# Reading a minibinder's interface with a response regulator domain

The starting design is a helical minibinder of 93 residues. It rests its first and third helices against a response regulatory domain-containing protein from the Bacteroidota/Chlorobiota group.

Target sequence: MGTENNPICLIEDNKAIRKMFGILLNKAGYQIQEFEDGKTAVEWLNSNTAKCIIVDILLPDMNGTEIMTAIRQHPDGDVVPIIAVTGFAHPSDREKYLALGFDDYISKPVDTTTFAKIVIQIIENKLAKK

Starting binder: DDIFQKIMKLGQLLKSLKELFSQNISPEEFIKKVKKLVKKAEKLLKEIKKDFPGDNEDEAEMLAELEKELNKYDRMLEEIEKDEKKEEEEEKQ

Modelled complex:
Amino acid sequence: MGTENNPICLIEDNKAIRKMFGILLNKAGYQIQEFEDGKTAVEWLNSNTAKCIIVDILLPDMNGTEIMTAIRQHPDGDVVPIIAVTGFAHPSDREKYLALGFDDYISKPVDTTTFAKIVIQIIENKLAKK
Amino acid sequence: DDIFQKIMKLGQLLKSLKELFSQNISPEEFIKKVKKLVKKAEKLLKEIKKDFPGDNEDEAEMLAELEKELNKYDRMLEEIEKDEKKEEEEEKQ
């Protein structure tokens, strides 16, 4: 009930990049709740539910892993898909991010033609494990 | 959209520039990397402007924001180069 209306929580400090991600995800049918820093995003997530969380690993105030850790401590925090956006995209980095608790990652530079499709697949894959 | 992808690339180049300021590297290495990334960003901006018809309001707004950001790095680099010239002249005096 209600999870279909829950927004994707998008945490990205660059205004233009954040807007571009929002446009791509809106075209895919998602509502977006945007944040430019980790602190305000974590505060919002304390009392709100996201369909998925997309977080840049390197934010000005927090590391993306710190945000993921905070989210995973919530009740049902293990259910929400959390996707890392990272420039550290060596093949071994995937195993590292999964071991840290991320559901998957998207490497930079982001391909705007596949971004929304990848996000959709990650969300669907996590839900299917239930 | 080829233009949308290039705008995304420009934004991510500028984010790489911002990230350099938090790295613990020598001033000489920092300046070298900043110059390289600014040059790449300026080239990409020129390519975008050459091919961009200007009819997509969202793309135009995003591009304007990124150009504004790049101009800040251009000015910062100019100040660094000016300071280097001043120091070299003072050492010769």
């Amino acid at each position: 009930m209600g999870t279909e209306n829950n927004p994707i929580c998008l945490i990205e400090d660059n205004k233009a990049i954040r807007k571009m991600f929002g446009i791509l995800l809106n075209k895919a049918g998602y509502q977006i709740q945007e944040f430019e820093d980790g602190k305000t995003a974590v505060e919002w997530l304390n009392s709100n539910t996201a369909k998925c969380i997309i977080v840049d690993i390197l934010l000005p105030d927090m590391n993306g892993t710190e945000i993921m850790t905070a989210i995973r401590q919530h009740p049902d925090g293990d259910v929400v898909p959390i996707i890392a956006v990272t420039g550290f995209a060596h093949p071994s980095d995937r195993e590292k991010y999964l071991a840290l608790g991320f559901d998957d990652y998207i490497s930079k530079p982001v391909d705007t033609t596949t971004f929304a499709k990848i996000v959709i697949q990650i969300i669907e894959n996590k839900l299917a494990k239930k | 959209d080829d233009i949308f992808q290039k705008i995304m690339k420009l934004g991510q180049l500028l984010k790489s520039l911002k990230e350099l300021f938090s790295q613990n590297i020598s001033p000489e290495e920092f300046i070298k990397k900043v110059k390289k990334l600014v040059k790449k960003a300026e080239k990409l901006l020129k390519e975008i402007k050459k091919d961009f018809p200007g009819d997509n309001e969202d793309e135009a707004e995003m591009l304007a924001e990124l150009e504004k950001e790049l101009n800040k790095y251009d000015r910062m680099l100019e100040e660094i180069e000016k300071d280097e010239k001043k120091e070299e002249e003072e050492e010769k005096q």

Every structure and binding outcome here is computed from a predicted complex, and none is measured.

On the binder's first helix, Phe4, Ile7 and Met8 cover a hydrophobic patch around target Met20, while Lys15 pairs with target Glu12, Asp13 and Asp56. The third helix lies along the target helix bearing Ala16, Lys19 and Ile23. Each step changes the best binder so far, called the reference. Residues belong to the binder unless marked as the target's.

## 1. Glu19His

Q: Glu19 forms a salt bridge with target Lys108 but sits near the like-charged target Asp56. Which should bind more tightly, Glu19His or the reference?

A: The prediction favors Glu19His, which becomes the reference. His19 packs against target Leu58, and Gln12 reaches target Lys108, though Glu65 loses its bridge to target Lys15. Removing a negative charge beside an acidic cluster probably outweighs the lost bridges.

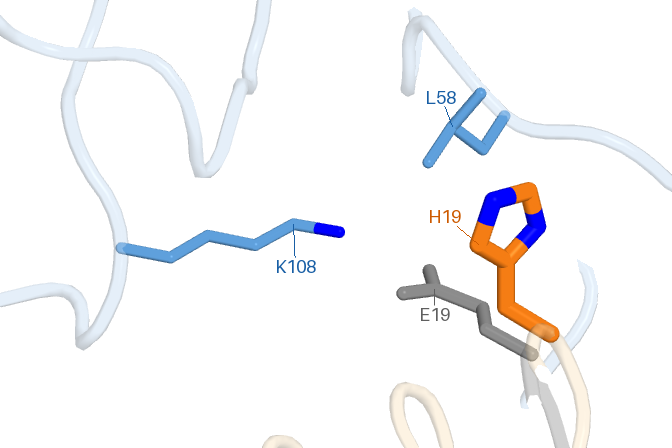
Glu19His near target Leu58 and Lys108, with the old side chain gray, the new one orange and target residues blue. Dashes in these pictures mark polar contacts in a single prediction; a bond that most other predictions lack is treated as absent in the text.

## 2. Lys9Leu/Glu65Arg

Q: Lys9 grazes target Pro109, and Glu65 grazes target Lys15. What does Lys9Leu/Glu65Arg do to predicted binding?

A: It weakens sharply, and no reliable complex emerges. Arginine may repel target Lys15, but the two changes cannot be separated.

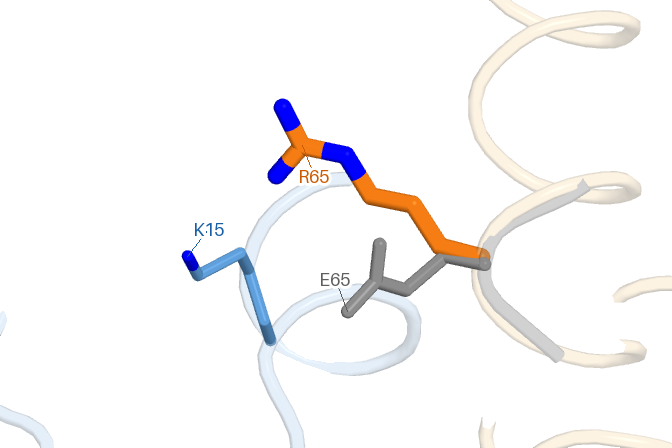
Glu65Arg beside target Lys15.

## 3. Asp58Val

Q: Asp58 lies against target Lys19 and Ile23 and forms a salt bridge with that lysine. Would Asp58Val be a setback?

A: Yes, predicted binding is far worse, with no convincing pose. Valine cannot pair with the lysine and suits helices poorly, either of which could matter.

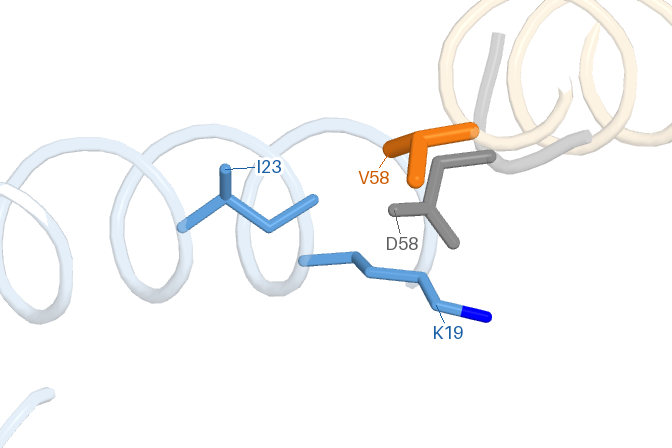
Asp58Val with target Lys19 and Ile23.

## 4. Met62Ile

Q: Met62 touches target Ala16, Lys19, Met20 and Ile23. Does Met62Ile or the reference bind more tightly?

A: Neither; they look equivalent in the model, so the reference stays. The shorter isoleucine keeps target Lys19 and Met20, which appears to be enough.

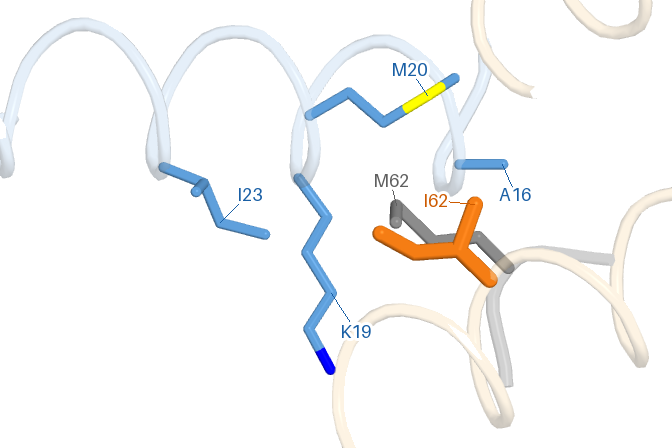
Met62Ile facing target Ala16, Lys19, Met20 and Ile23.

## 5. Gly11Ala/Gln12Thr

Q: Gly11 barely reaches target Asn14 and Ile17, and Gln12 rests on target Lys108. How does Gly11Ala/Gln12Thr affect binding?

A: Predicted strength increases, and both changes carry forward. Ala11 packs on target Ile17, and Thr12 on target Lys108 and Pro109. Glu65 regains its salt bridge, while Met62 leaves target Ile23. Alanine may fill a small gap and steady the helix, but the credit belongs to the pair.

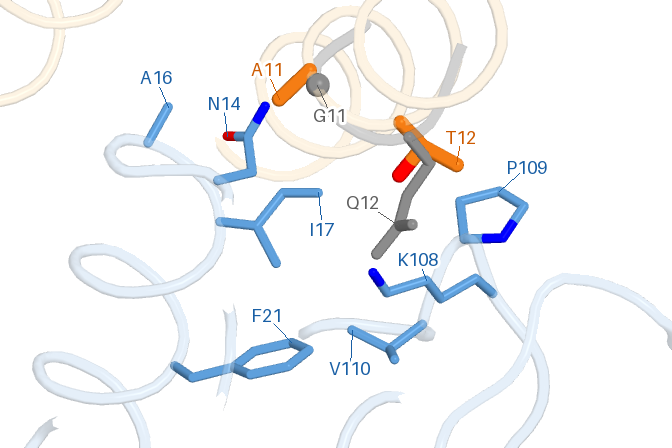
Gly11Ala/Gln12Thr near target Asn14, Ile17, Lys108 and Pro109.

## 6. Phe4Met/Lys18His

Q: Phe4 covers target Met20, Ile23, Leu24 and Thr112, while Lys18 brushes target Asp13. Would Phe4Met/Lys18His lose ground?

A: Yes, a great deal, by prediction. Met4 keeps only target Met20 and Thr112, and His18 makes no lasting contact, although Met8 gains target Pro109. Thinner hydrophobic cover and the lost positive charge may both contribute.

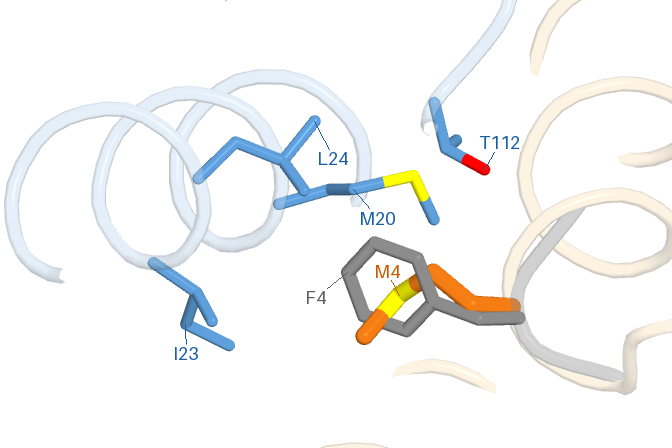
Phe4Met against target Met20, Ile23, Leu24 and Thr112.

## 7. Phe4Tyr/Met62Ser

Q: Phe4 fills that same patch, and Met62 contacts target Ala16, Lys19 and Met20. Which binds more tightly, Phe4Tyr/Met62Ser or the reference?

A: The reference is predicted to, by a wide margin; the variant finds no dependable pose. Each change brings a hydroxyl to a greasy surface, where burying it is probably costly, but neither is tested alone.

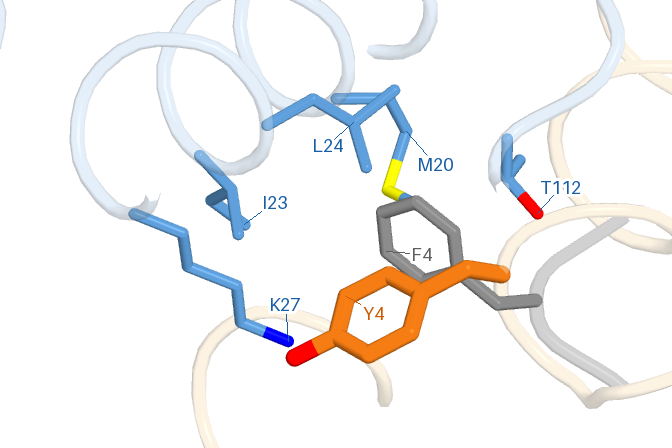
Phe4Tyr near target Met20, Ile23, Leu24 and Thr112.

## 8. Ile7Leu/Met62Ile

Q: Ile7 and Met62 both touch target Met20, with Met62 also on target Ala16 and Lys19. What is the impact of Ile7Leu/Met62Ile?

A: Predicted binding strengthens, making this the reference. Leu7 only skims target Met20, and Ile62 holds target Lys19 and Met20. Met8 loses target Ile17, and Glu65 its salt bridge, so contacts do not explain the gain. Met62Ile was neutral on an earlier reference, which hints at Leu7 or the combination.

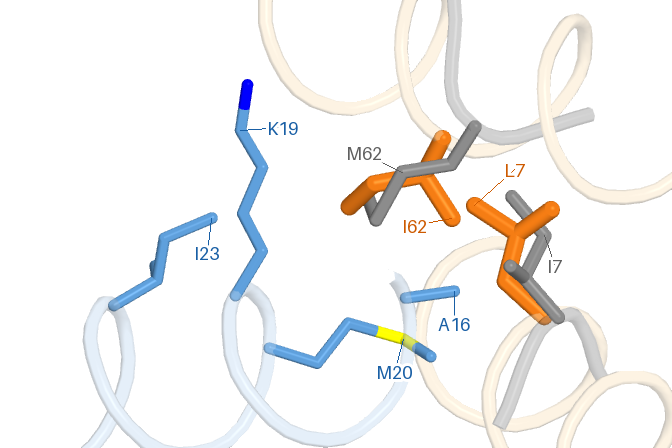
Ile7Leu/Met62Ile around target Ala16, Lys19, Met20 and Ile23.

## 9. Ser16Gln

Q: Ser16 has no stable contact with the target. Would Ser16Gln be a move backward?

A: No, the prediction is more like standing still, and the reference stays. Gln16 grazes target Gly87 and His19 picks up target Phe88, apparently too peripheral to matter.

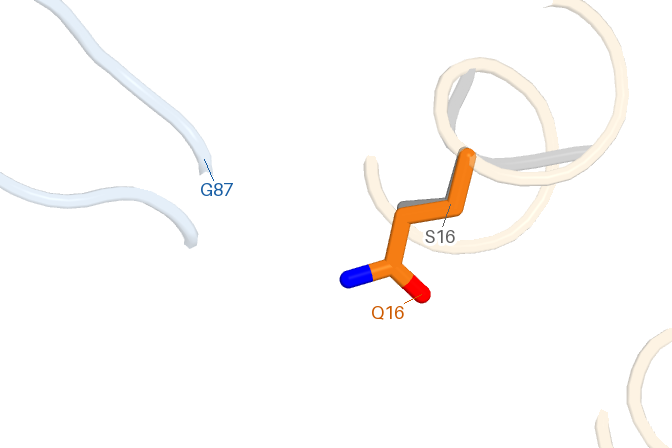
Ser16Gln near target Gly87.

## 10. Glu69Leu/Met76Lys

Q: Glu69 just reaches target Asn14, and Met76 is clear of the target. Does Glu69Leu/Met76Lys bind more tightly than the reference?

A: No, they are predicted to be comparable, and the pair is dropped. Neither new residue engages the target, suggesting that the contact with target Asn14 contributes little.

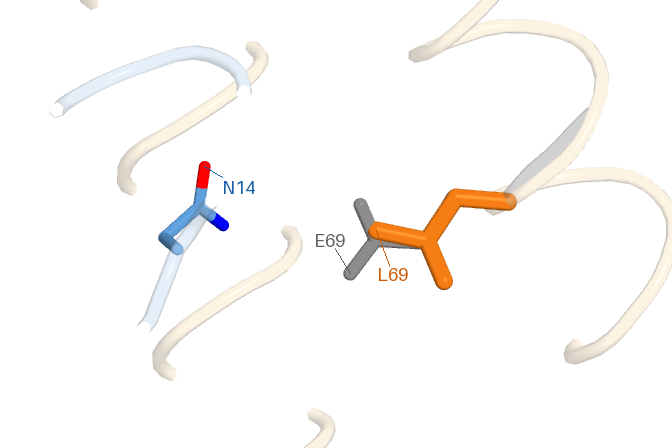
Glu69Leu beside target Asn14.

## 11. Leu7Tyr/Glu61Pro

Q: Leu7 skims target Met20, and Glu61 forms a salt bridge with target Lys19. What happens to binding with Leu7Tyr/Glu61Pro?

A: Its predicted strength decreases. Tyr7 packs on target Met20, and Met8 recovers target Ile17. Pro61 touches target Lys19 without pairing with its charge, and Asp58 loses both that lysine and target Ile23. Proline may distort the helix, though tyrosine could share the blame.

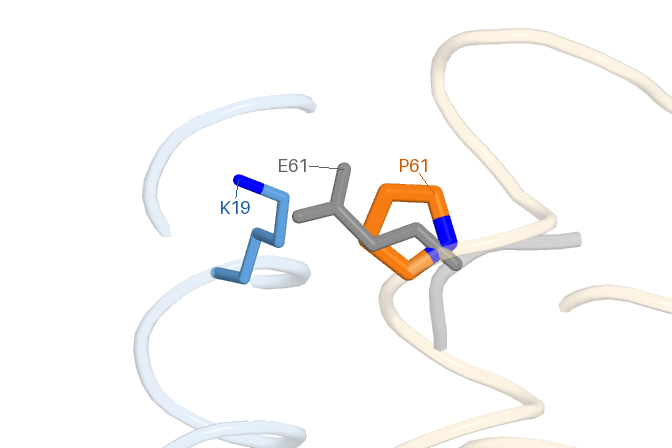
Glu61Pro next to target Lys19.

## 12. Glu65Phe

Q: Glu65 makes only glancing contact with target Lys15. Would Glu65Phe set the binder back?

A: No, predicted binding holds level, so glutamate stays. The ring lies against target Lys15 and Ala16, but extra packing at this edge seems to buy little.

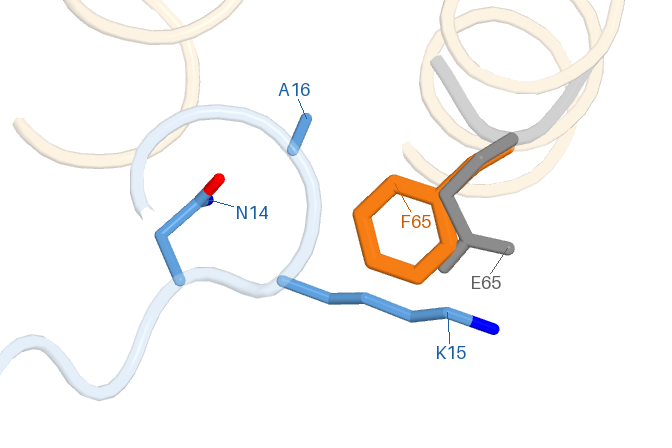
Glu65Phe by target Asn14, Lys15 and Ala16.

## 13. Leu20Ile

Q: Leu20 does not engage the target. Which is the tighter binder, Leu20Ile or the reference?

A: The model finds them about equal, and leucine remains. Ile20 also makes no steady contact, so the swap probably leaves the interface undisturbed.

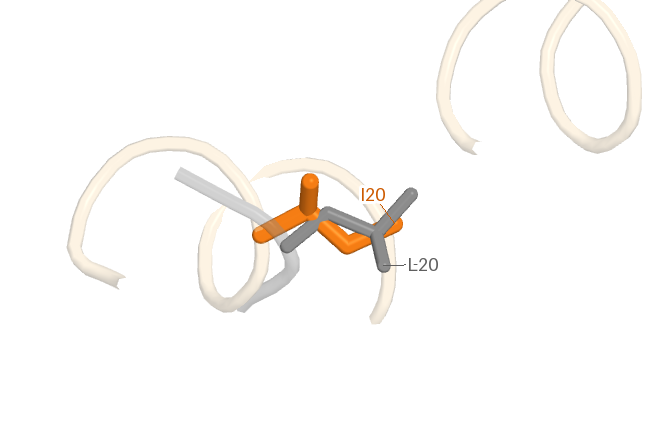
Leu20Ile, with no target residue close enough to show.

## 14. Ala11Leu

Q: Ala11 sits against target Ile17. How does Ala11Leu alter binding strength?

A: It is predicted to fall steeply, with no credible pose. Glycine and alanine both fit here, so leucine probably overfills a tight space.

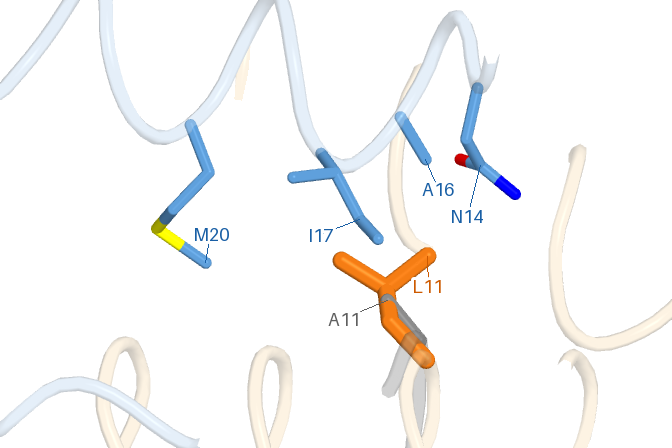
Ala11Leu among target Asn14, Ala16, Ile17 and Met20.

## 15. Gln5Tyr/Ile62Ser

Q: Gln5 hydrogen-bonds to the backbone of target Val110 and Thr112 and to the latter's side chain. Ile62 packs on target Lys19 and Met20. Would Gln5Tyr/Ile62Ser be a setback?

A: Yes, predicted binding is much worse, and no pose is trustworthy. Tyrosine is unlikely to reproduce the amide's bonds, and serine offers little hydrophobic surface. Both variants with Ser62 fare badly, but each carries another change.

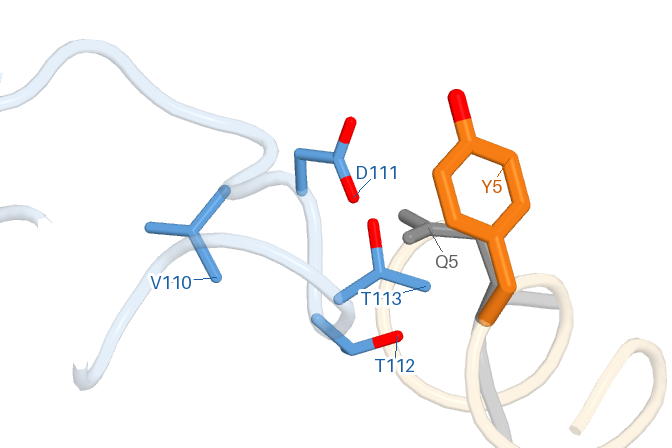
Gln5Tyr, laid onto the earlier design's pose, near target Val110, Asp111, Thr112 and Thr113.

## 16. Glu28Arg/Asn71Lys

Q: Glu28, on the second helix, and Asn71, on the third, both miss the target. Does Glu28Arg/Asn71Lys or the reference bind more tightly?

A: Neither has a predicted edge, so the reference stands. His19 gains target Phe88, but the new positive charges find no target partner, which likely explains the tie.

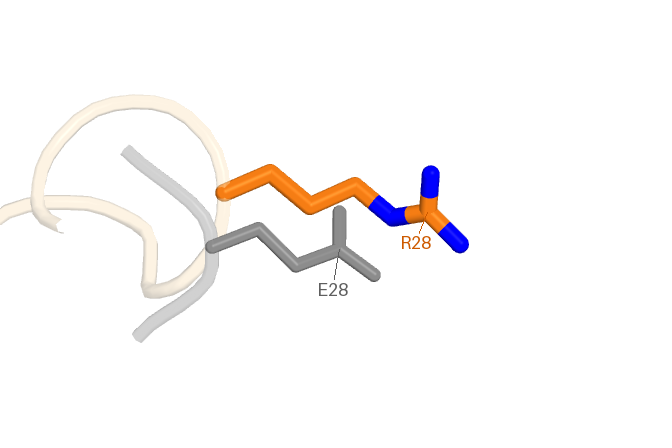
Glu28Arg, with no target residue near enough to draw.

## 17. Glu65Phe/Glu79Arg

Q: Glu65 grazes target Lys15, while Glu79 makes no steady contact. What is the effect of Glu65Phe/Glu79Arg?

A: Predicted binding is essentially unaffected, and neither change is kept. Phe65 again meets target Lys15 and Ala16, and Arg79, off the interface, seems to add nothing.

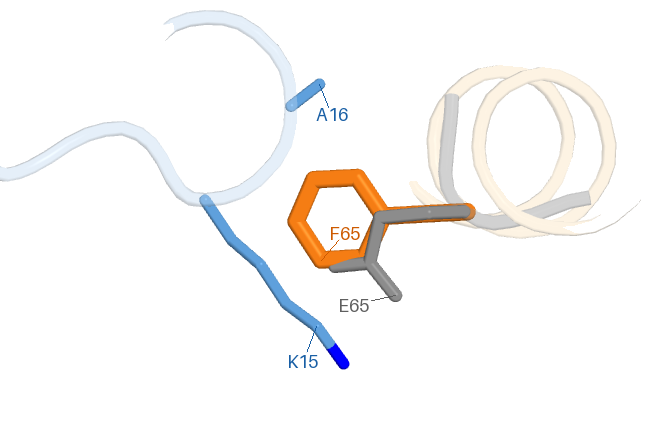
Glu65Phe against target Lys15 and Ala16.

## 18. Lys6Asn/Glu79Lys

Q: Neither Lys6 nor Glu79 holds on to the target. Would Lys6Asn/Glu79Lys lose ground?

A: No, the model has it marking time, and the reference stays. Both replacements also lack steady target contact, so their charges probably matter little.

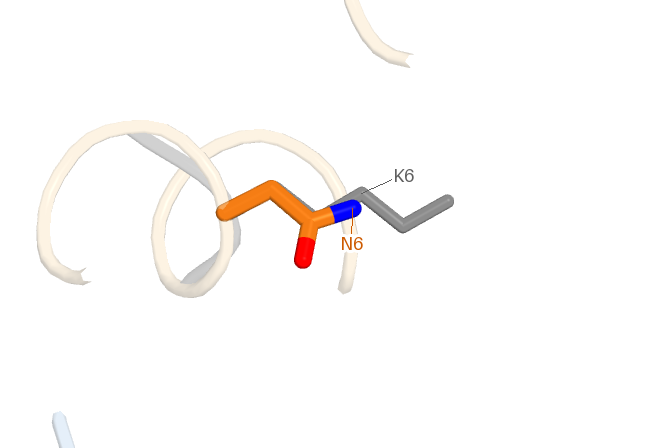
Lys6Asn, with no target residue within drawing range.

## What this target wants

The best design comes from step 8 and carries Ile7Leu/Gly11Ala/Gln12Thr/Glu19His/Met62Ile. Its modelled interface is confident, and its predicted binding is far better than the start's.

Final binder: DDIFQKLMKLATLLKSLKHLFSQNISPEEFIKKVKKLVKKAEKLLKEIKKDFPGDNEDEAEILAELEKELNKYDRMLEEIEKDEKKEEEEEKQ

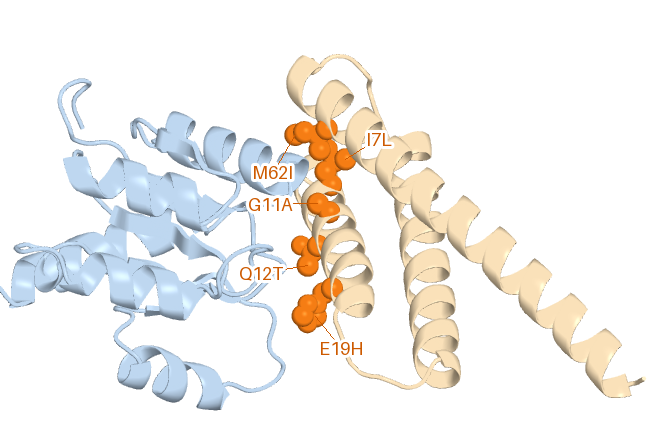
The final complex, with the target pale blue, the binder pale orange and side chains that differ from the start as orange spheres.

The predictions favor hydrophobic cover around target Met20, supplied by Phe4, Met8 and isoleucine or methionine at binder position 62, with Leu7 at the margin. Against target Ile17, binder position 11 needs to be small, as alanine is. Along the target loop from Lys108 to Thr112, the best design uses Thr12 for packing and Gln5 for hydrogen bonds.

They also favor matched charges: Asp58 and Glu61 for target Lys19, and Lys18 for target Asp13. Lys15, never varied, meets the target's acidic cluster, and nearby binder position 19 does better with histidine than glutamate.

The clearest things to avoid are bulk at binder position 11 and valine in place of Asp58. Paired changes also caution against replacing Phe4 or Gln5, and against Pro61, Ser62 or Arg65. Extra packing at the rim and charge swaps away from the interface bring no predicted gain.